Q: The target is an acylphosphatase from Pseudomonadota: MTEANDNRARRWRVSGRVQGVFFRASTQKQARPLGLTGHARNLPDGSVEVLAVGSPEALDRLGTWLQEGPRQARVDDLQVEDVPIPQPPPERFTTG

The starting binder is an 89-residue miniprotein: SPNFDRAEIEREIKVGQMLAALRKLNNRIQTALEKKVLKKKKVKKAKKLQSEISKTLEVVEKNKKNDKVLNAAFKKMFGLVREVKALLQ

Co-folded model of the target and the binder:
């Protein structure tokens, strides 16, 4: 049933010119209205990691947006992984 | 095997996200055309981009389990995203 725990977790790795273009903040602004928790983090190799927890529908919508990203970004690749929900589950969507 | 099933699920997610993104790009171009905010030279490019996006959508929809075709379409999609962003600047 859909009453209780329908949440899933996904991790994306976003490659291209994606740091220094407000990617993390823009991802947060997309994720919050969708009810998603998790994070957007810059990685040392220049990519952005996005981890999100929520409904499959919300995750699909975020993933679609991530293919383009914010106006100033150039996304060259997007890898997606279905992952276990982190323990403890994130309570907010954060940057960093 | 569990690894095979997981890879197929992740492919299906990637395909779904790609299809949705391509449709969104077409809608953005169509909106710009309807609002008449593009100069005459850009209108021709906008219509050409819509044709290329539609062709890419058809290729993906007909090849949802063909990794070689999907990888090529994925690369083309990011190029199309860049061209649409430049068009709508």
């Amino acid at each position: 049933m859909t009453e209780a725990n329908d949440n899933r977790a996904r991790r994306w790795r976003v490659s291209g010119r994606v740091q220094g273009v407000f990617f993390r903040a823009s991802t947060q602004k997309q994720a919050r209205p969708l009810g998603l928790t998790g994070h957007a983090r810059n990685l040392p190799d220049g990519s952005v990691e996005v981890l999100a927890v929520g409904s499959p529908e919300a995750l699909d919508r975020l993933g679609t947006w991530l293919q383009e990203g914010p106006r100033q970004a150039r996304v060259d690749d997007l890898q997606v992984e279905d992952v276990p929900i982190p323990q403890p589950p994130p309570e907010r969507f954060t940057t960093g | 095997s569990p690894n095979f099933d997981r890879a197929e699920i992740e492919r299906e997610i990637k395909v779904g996200q790609m299809l949705a993104a391509l449709r969104k790009l077409n809608n953005r171009i169509q909106t710009a055309l309807e609002k008449k905010v593009l100069k005459k030279k850009k209108v021709k490019k906008a219509k050409k981009l819509q044709s290329e996006i539609s062709k890419t959508l058809e290729v993906v929809e007909k090849n949802k389990k063909n990794d070689k075709v999907l990888n090529a379409a994925f690369k083309k999609m990011f190029g199309l995203v860049r061209e649409v962003k430049a068009l709508l600047q």

Where do they meet?

A: Binder helices 1 and 3 cover a target helix running through G63 to E68, the following loop, and strands carrying R74 to D82, R10 and W12. Every structure and effect on binding described here is computed, not measured.

Q: What happens to affinity with K to Q at binder position 85?

A: Predicted affinity falls sharply. In helix 3, K85 rests against target E68 and hydrogen-bonds to the backbone of E68, P70 and A73. Shorter, neutral glutamine probably serves those carbonyls less well, though this design has no reliable pose to inspect.

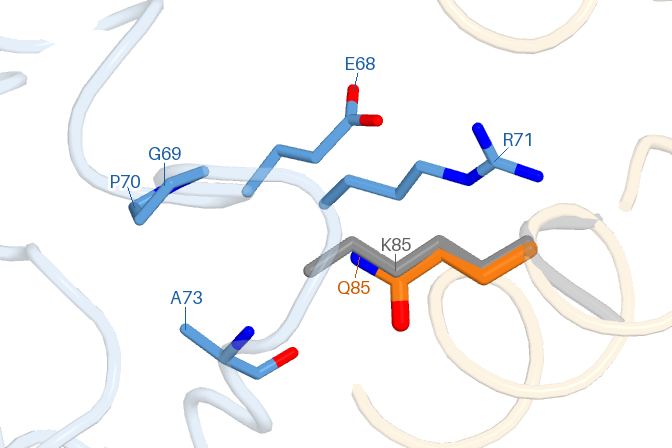
K to Q at position 85, overlaid on the parent pose, with the old side chain gray, the new orange, and target residues including E68, P70 and A73 blue. Throughout, dashed lines are the polar contacts of just the one model drawn; the discussion ignores those that don't recur across predictions.

Q: With F to V at position 74, how would the binder fare against the parent sequence, the best so far?

A: Likely far worse, with no dependable placement. F74 in helix 3 lies against target L78, and short, branched valine may be unable to reach it.

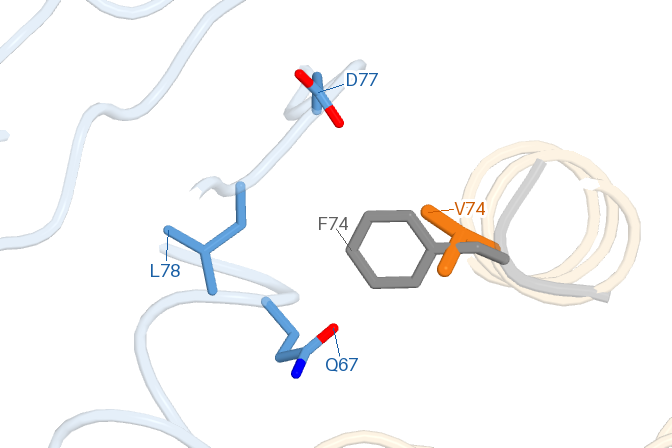
F to V at position 74, overlaid on the parent pose near target Q67, D77 and L78.

Q: Is a design with F to L at position 78 and V to H at position 81 expected to keep, gain or lose binding?

A: It is likely to lose a great deal. In helix 3, F78 covers target Q67, V75, D76 and D77, while V81 touches target E68. No clear pose emerges, and either replacement could be responsible.

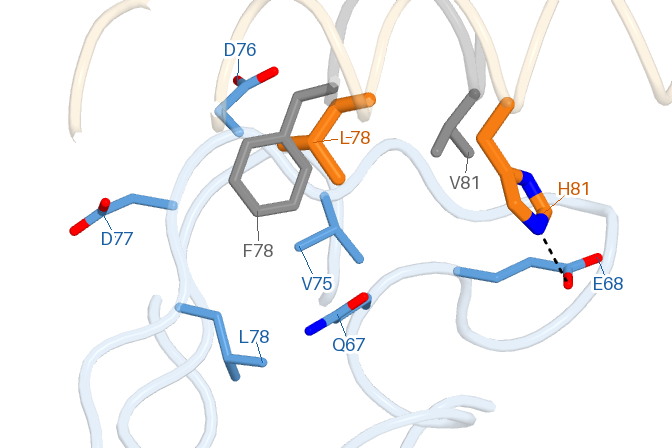
F to L at position 78 and V to H at position 81, beside target Q67, E68 and V75 to L78.

Q: Is V to I at position 81 positive, negative or null for affinity?

A: Strongly positive, most likely, and this becomes the parent sequence. Isoleucine keeps valine's contact with target E68 and also reaches Q67. Its extra carbon plausibly fills space against the nonpolar stems of these polar side chains.

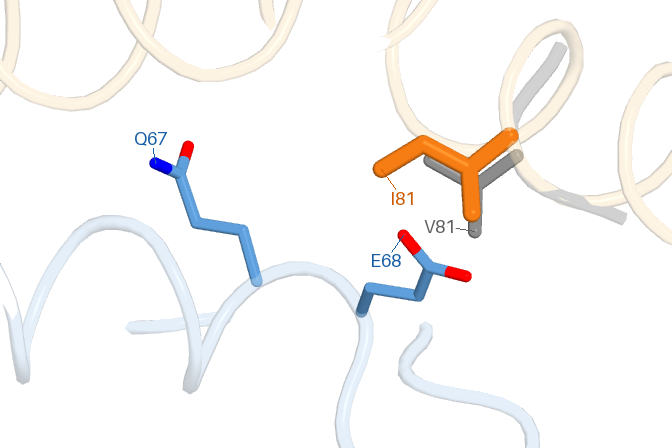
V to I at position 81, beside target Q67 and E68.

Q: Which direction does binding move with Q to F at position 17?

A: Steeply downward in the prediction. Q17 in helix 1 hydrogen-bonds to target W12 and sits against G63, while its backbone bonds to target Q67. A phenyl ring cannot keep the W12 bond and may be too bulky, although its placement is uncertain.

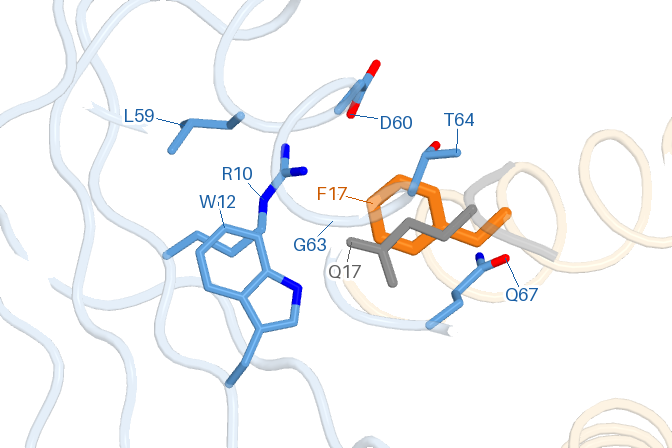
Q to F at position 17, near target W12, G63 and Q67.

Q: Could E to S at position 10, with F to L at position 74, cost the binder some grip?

A: No, the predicted grip tightens, and both replacements enter the parent sequence. In helix 1, serine preserves glutamate's contact with target E81 and its hydrogen bond to the D82 backbone. Leucine only grazes target D77, L78 and Q79, where phenylalanine rests on L78. Elsewhere, binder R6 trades a bond to the target D82 backbone for a salt bridge with D82 and contacts with V83 and P84. Binder I81 loses target Q67, and K85 loses its bond to the target E68 backbone. Neither replacement can be credited alone.

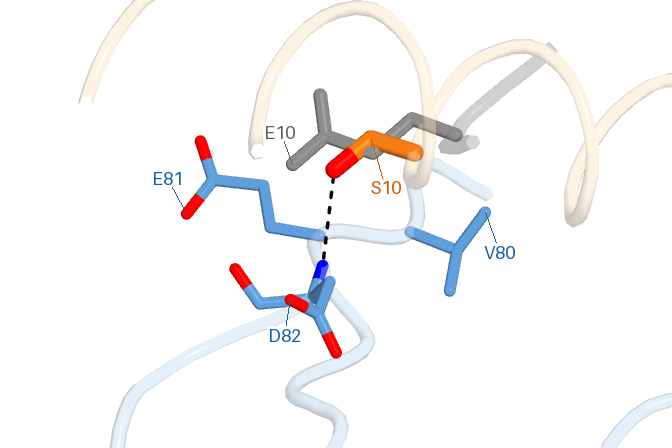
E to S at position 10, beside target V80, E81 and D82.

Q: What happens to affinity with F to W at position 78?

A: Computed affinity drops a long way. Binder F78 fits between target Q67 and the strand from V75 to L78. Tryptophan yields no trustworthy pose, suggesting that shape matters here beyond simply being aromatic.

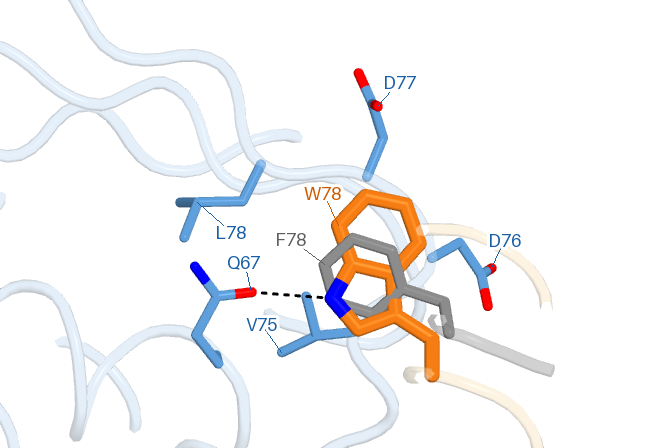
F to W at position 78, beside target Q67 and V75 to L78.

Q: How would L to H at position 74, with M to K at position 77, fare?

A: Likely on par with the parent sequence, which stays unchanged. Histidine replaces leucine's glancing contacts with hydrogen bonds to target D77 and the L78 backbone. Lysine, also in helix 3, hydrogen-bonds to target Q67 where methionine leans on it. The new bonds may only repay the cost of taking polar groups out of water.

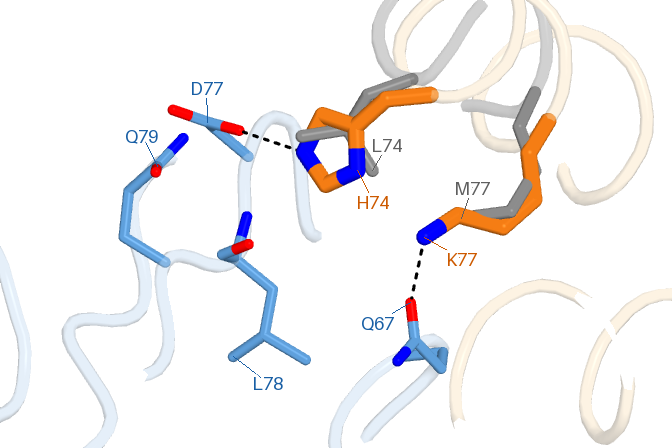
L to H at position 74 and M to K at position 77, near target Q67, D77, L78 and Q79.

Q: Should Q to I at position 17, with I to Y at position 81, keep, gain or lose binding?

A: A heavy loss is expected. Isoleucine cannot make glutamine's hydrogen bond to target W12, and tyrosine may crowd the spot where binder I81 meets target E68. The pose is unresolved, and the two effects cannot be separated.

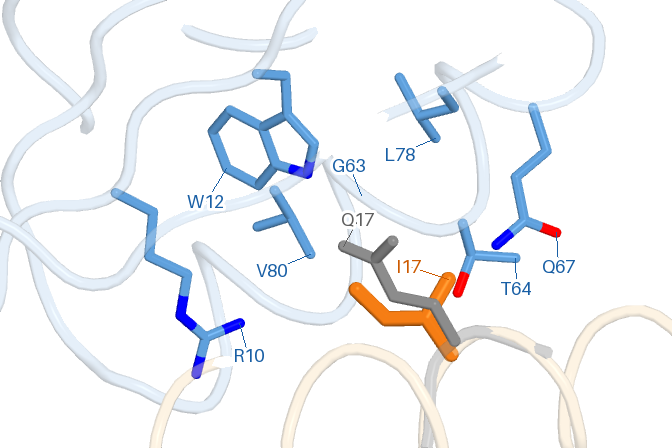
Q to I at position 17, overlaid on the parent pose near target W12, G63 and Q67.

Q: Rate A to I at position 21, with L to H at position 74, for affinity.

A: Positive, most likely, and both join the parent sequence. In helix 1, alanine only brushes target Q67, whereas isoleucine settles against T64 and Q67. Histidine makes fuller contact with target L78 than leucine does. Binder I81 also regains target Q67, while binder S10 loses target E81. Better filling along the target helix is a plausible cause, but no design isolates I21.

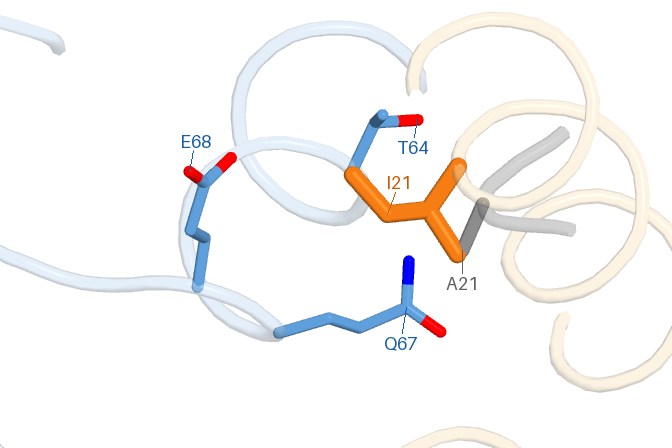
A to I at position 21, beside target T64, Q67 and E68.

Q: Which way does binding move with R to K at position 6 and R to M at position 82?

A: Far downward, as modelled. R6 in helix 1 forms a salt bridge with target D82 and touches V83 and P84, but lysine finds no lasting contact. In helix 3, methionine keeps arginine's contact with target R74 and removes the like-charge pairing, yet gives up the D76 salt bridge and a hydrogen bond to the V75 backbone. The binder shifts, exchanging several other contacts. The lost salt bridges may both matter.

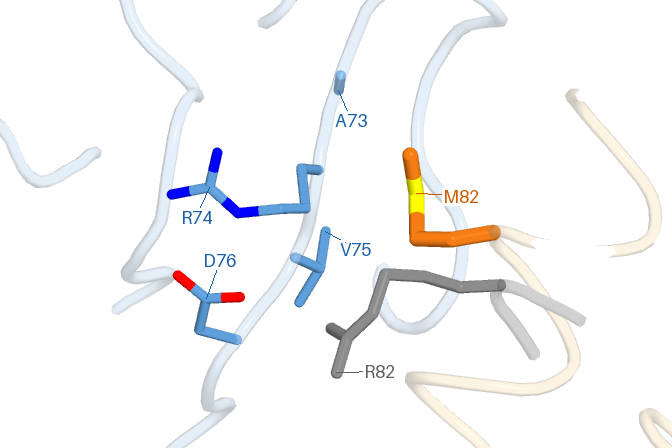
R to M at position 82, beside target R74, V75 and D76.

Q: Could I to F at position 13, with F to I at position 78, weaken the hold?

A: Yes, the predicted hold loosens greatly, leaving no convincing pose. I13 in helix 1 nestles against target R10, V80 and D82, while binder F78 spans target helix and strand. Both replacements stay hydrophobic, so altered shape at either site is the likely problem.

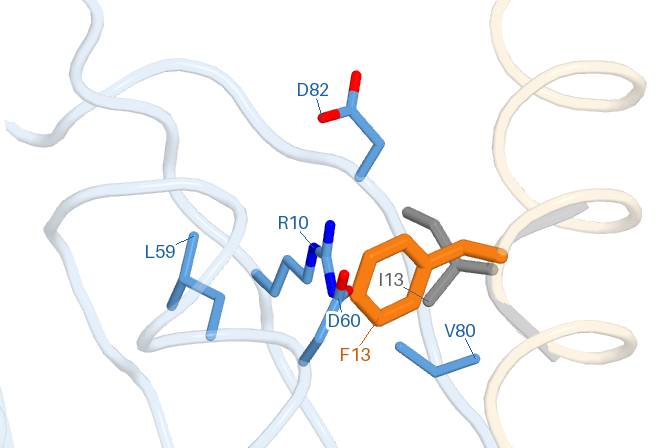
I to F at position 13, overlaid on the parent pose near target R10, V80 and D82.

Q: What happens to affinity with I to F at position 13 alone?

A: Predicted affinity again falls sharply, so this replacement is damaging by itself. The rigid ring probably cannot fit where isoleucine meets target R10, V80 and D82, though no firm pose confirms that.

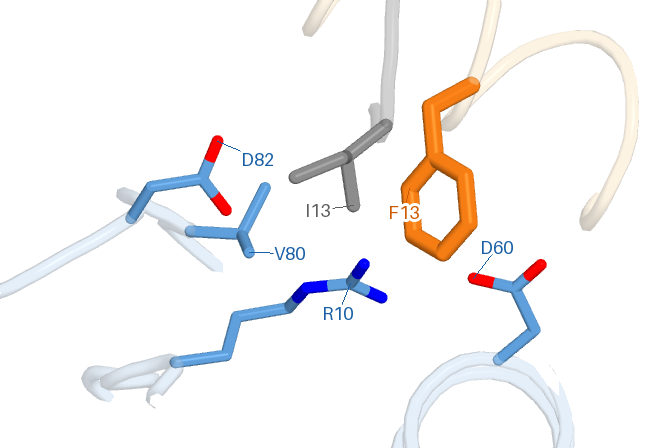
I to F at position 13, near target R10, D60, V80 and D82.

Q: How would F to A at position 78 compare with the parent sequence?

A: Likely much worse. A methyl group cannot cover the surface from target Q67 across to V75 through L78 as the ring does, which may explain why this design has no settled placement.

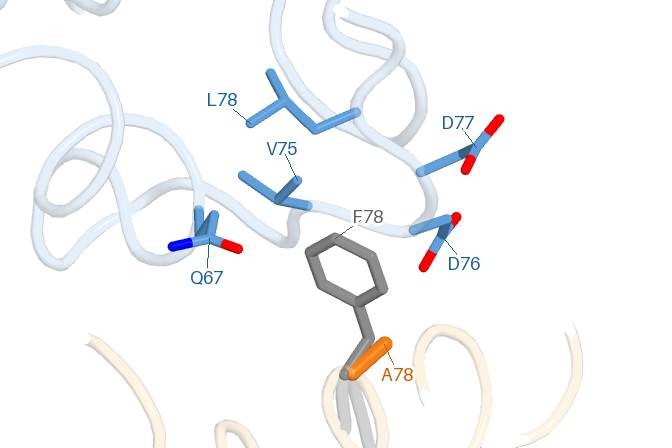
F to A at position 78, overlaid on the parent pose beside target Q67 and V75 to L78.

Q: Is binding kept, gained or lost with F to K at position 78 and K to R at position 85?

A: Much is likely lost. Lysine puts a flexible, charged chain in the ring's place between target helix and strand. Arginine keeps the charge of binder K85 but may miss its bond to the target E68 backbone. The pose is unreliable, and arginine's own effect is unknown.

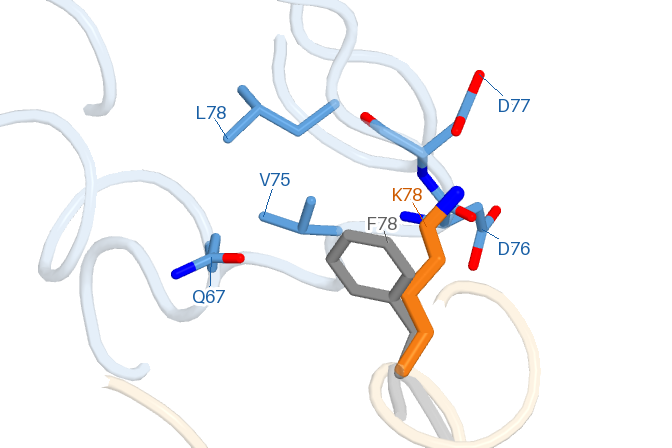
F to K at position 78, overlaid on the parent pose beside target Q67 and V75 to L78.

Q: How do H to Y at position 74 and R to D at position 82 together rate for affinity?

A: Strongly negative, most likely. Aspartate puts a negative charge where arginine pairs with target D76, and tyrosine adds bulk where histidine meets target L78. Either could hurt, and no credible pose distinguishes them.

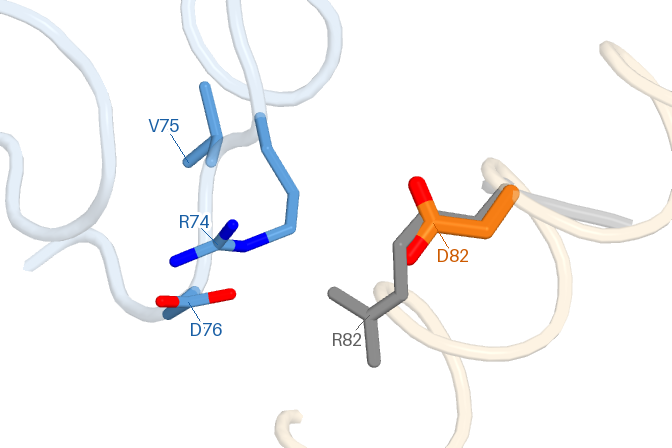
R to D at position 82, overlaid on the parent pose beside target R74, V75 and D76.

Q: Which design comes out best overall?

A: The one with this sequence: SPNFDRAEISREIKVGQMLAILRKLNNRIQTALEKKVLKKKKVKKAKKLQSEISKTLEVVEKNKKNDKVLNAAHKKMFGLIREVKALLQ

It carries E to S at position 10, A to I at position 21, F to H at position 74 and V to I at position 81. It is predicted to bind far better than the start, with a confidently modelled interface.

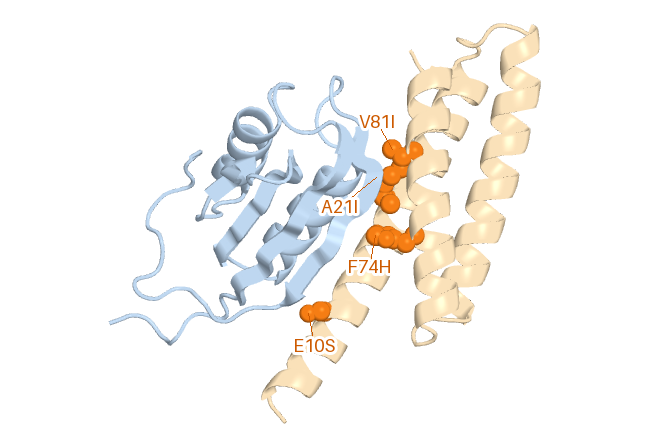
The final complex, with the target pale blue, the binder pale orange, and side chains that differ from the start as orange spheres.

Q: What does this target want from a binder?

A: The predictions favor closely fitted hydrophobic side chains: I13 against the target's strands, F78 between its helix and strand, and I81, probably with I21, along its helix. Around these they favor Q17 bonding to target W12, K85 bonding to the target backbone at E68, and R6 and R82 pairing with target D82 and D76. Binder position 10 accepts serine, and position 74 accommodates phenylalanine, leucine or histidine.

They disfavor valine at 74, glutamine at 85, phenylalanine at 13 or 17, and tryptophan or alanine at 78. Designs with a ring at 81 or without arginine at 82 also fare poorly, though always alongside another replacement.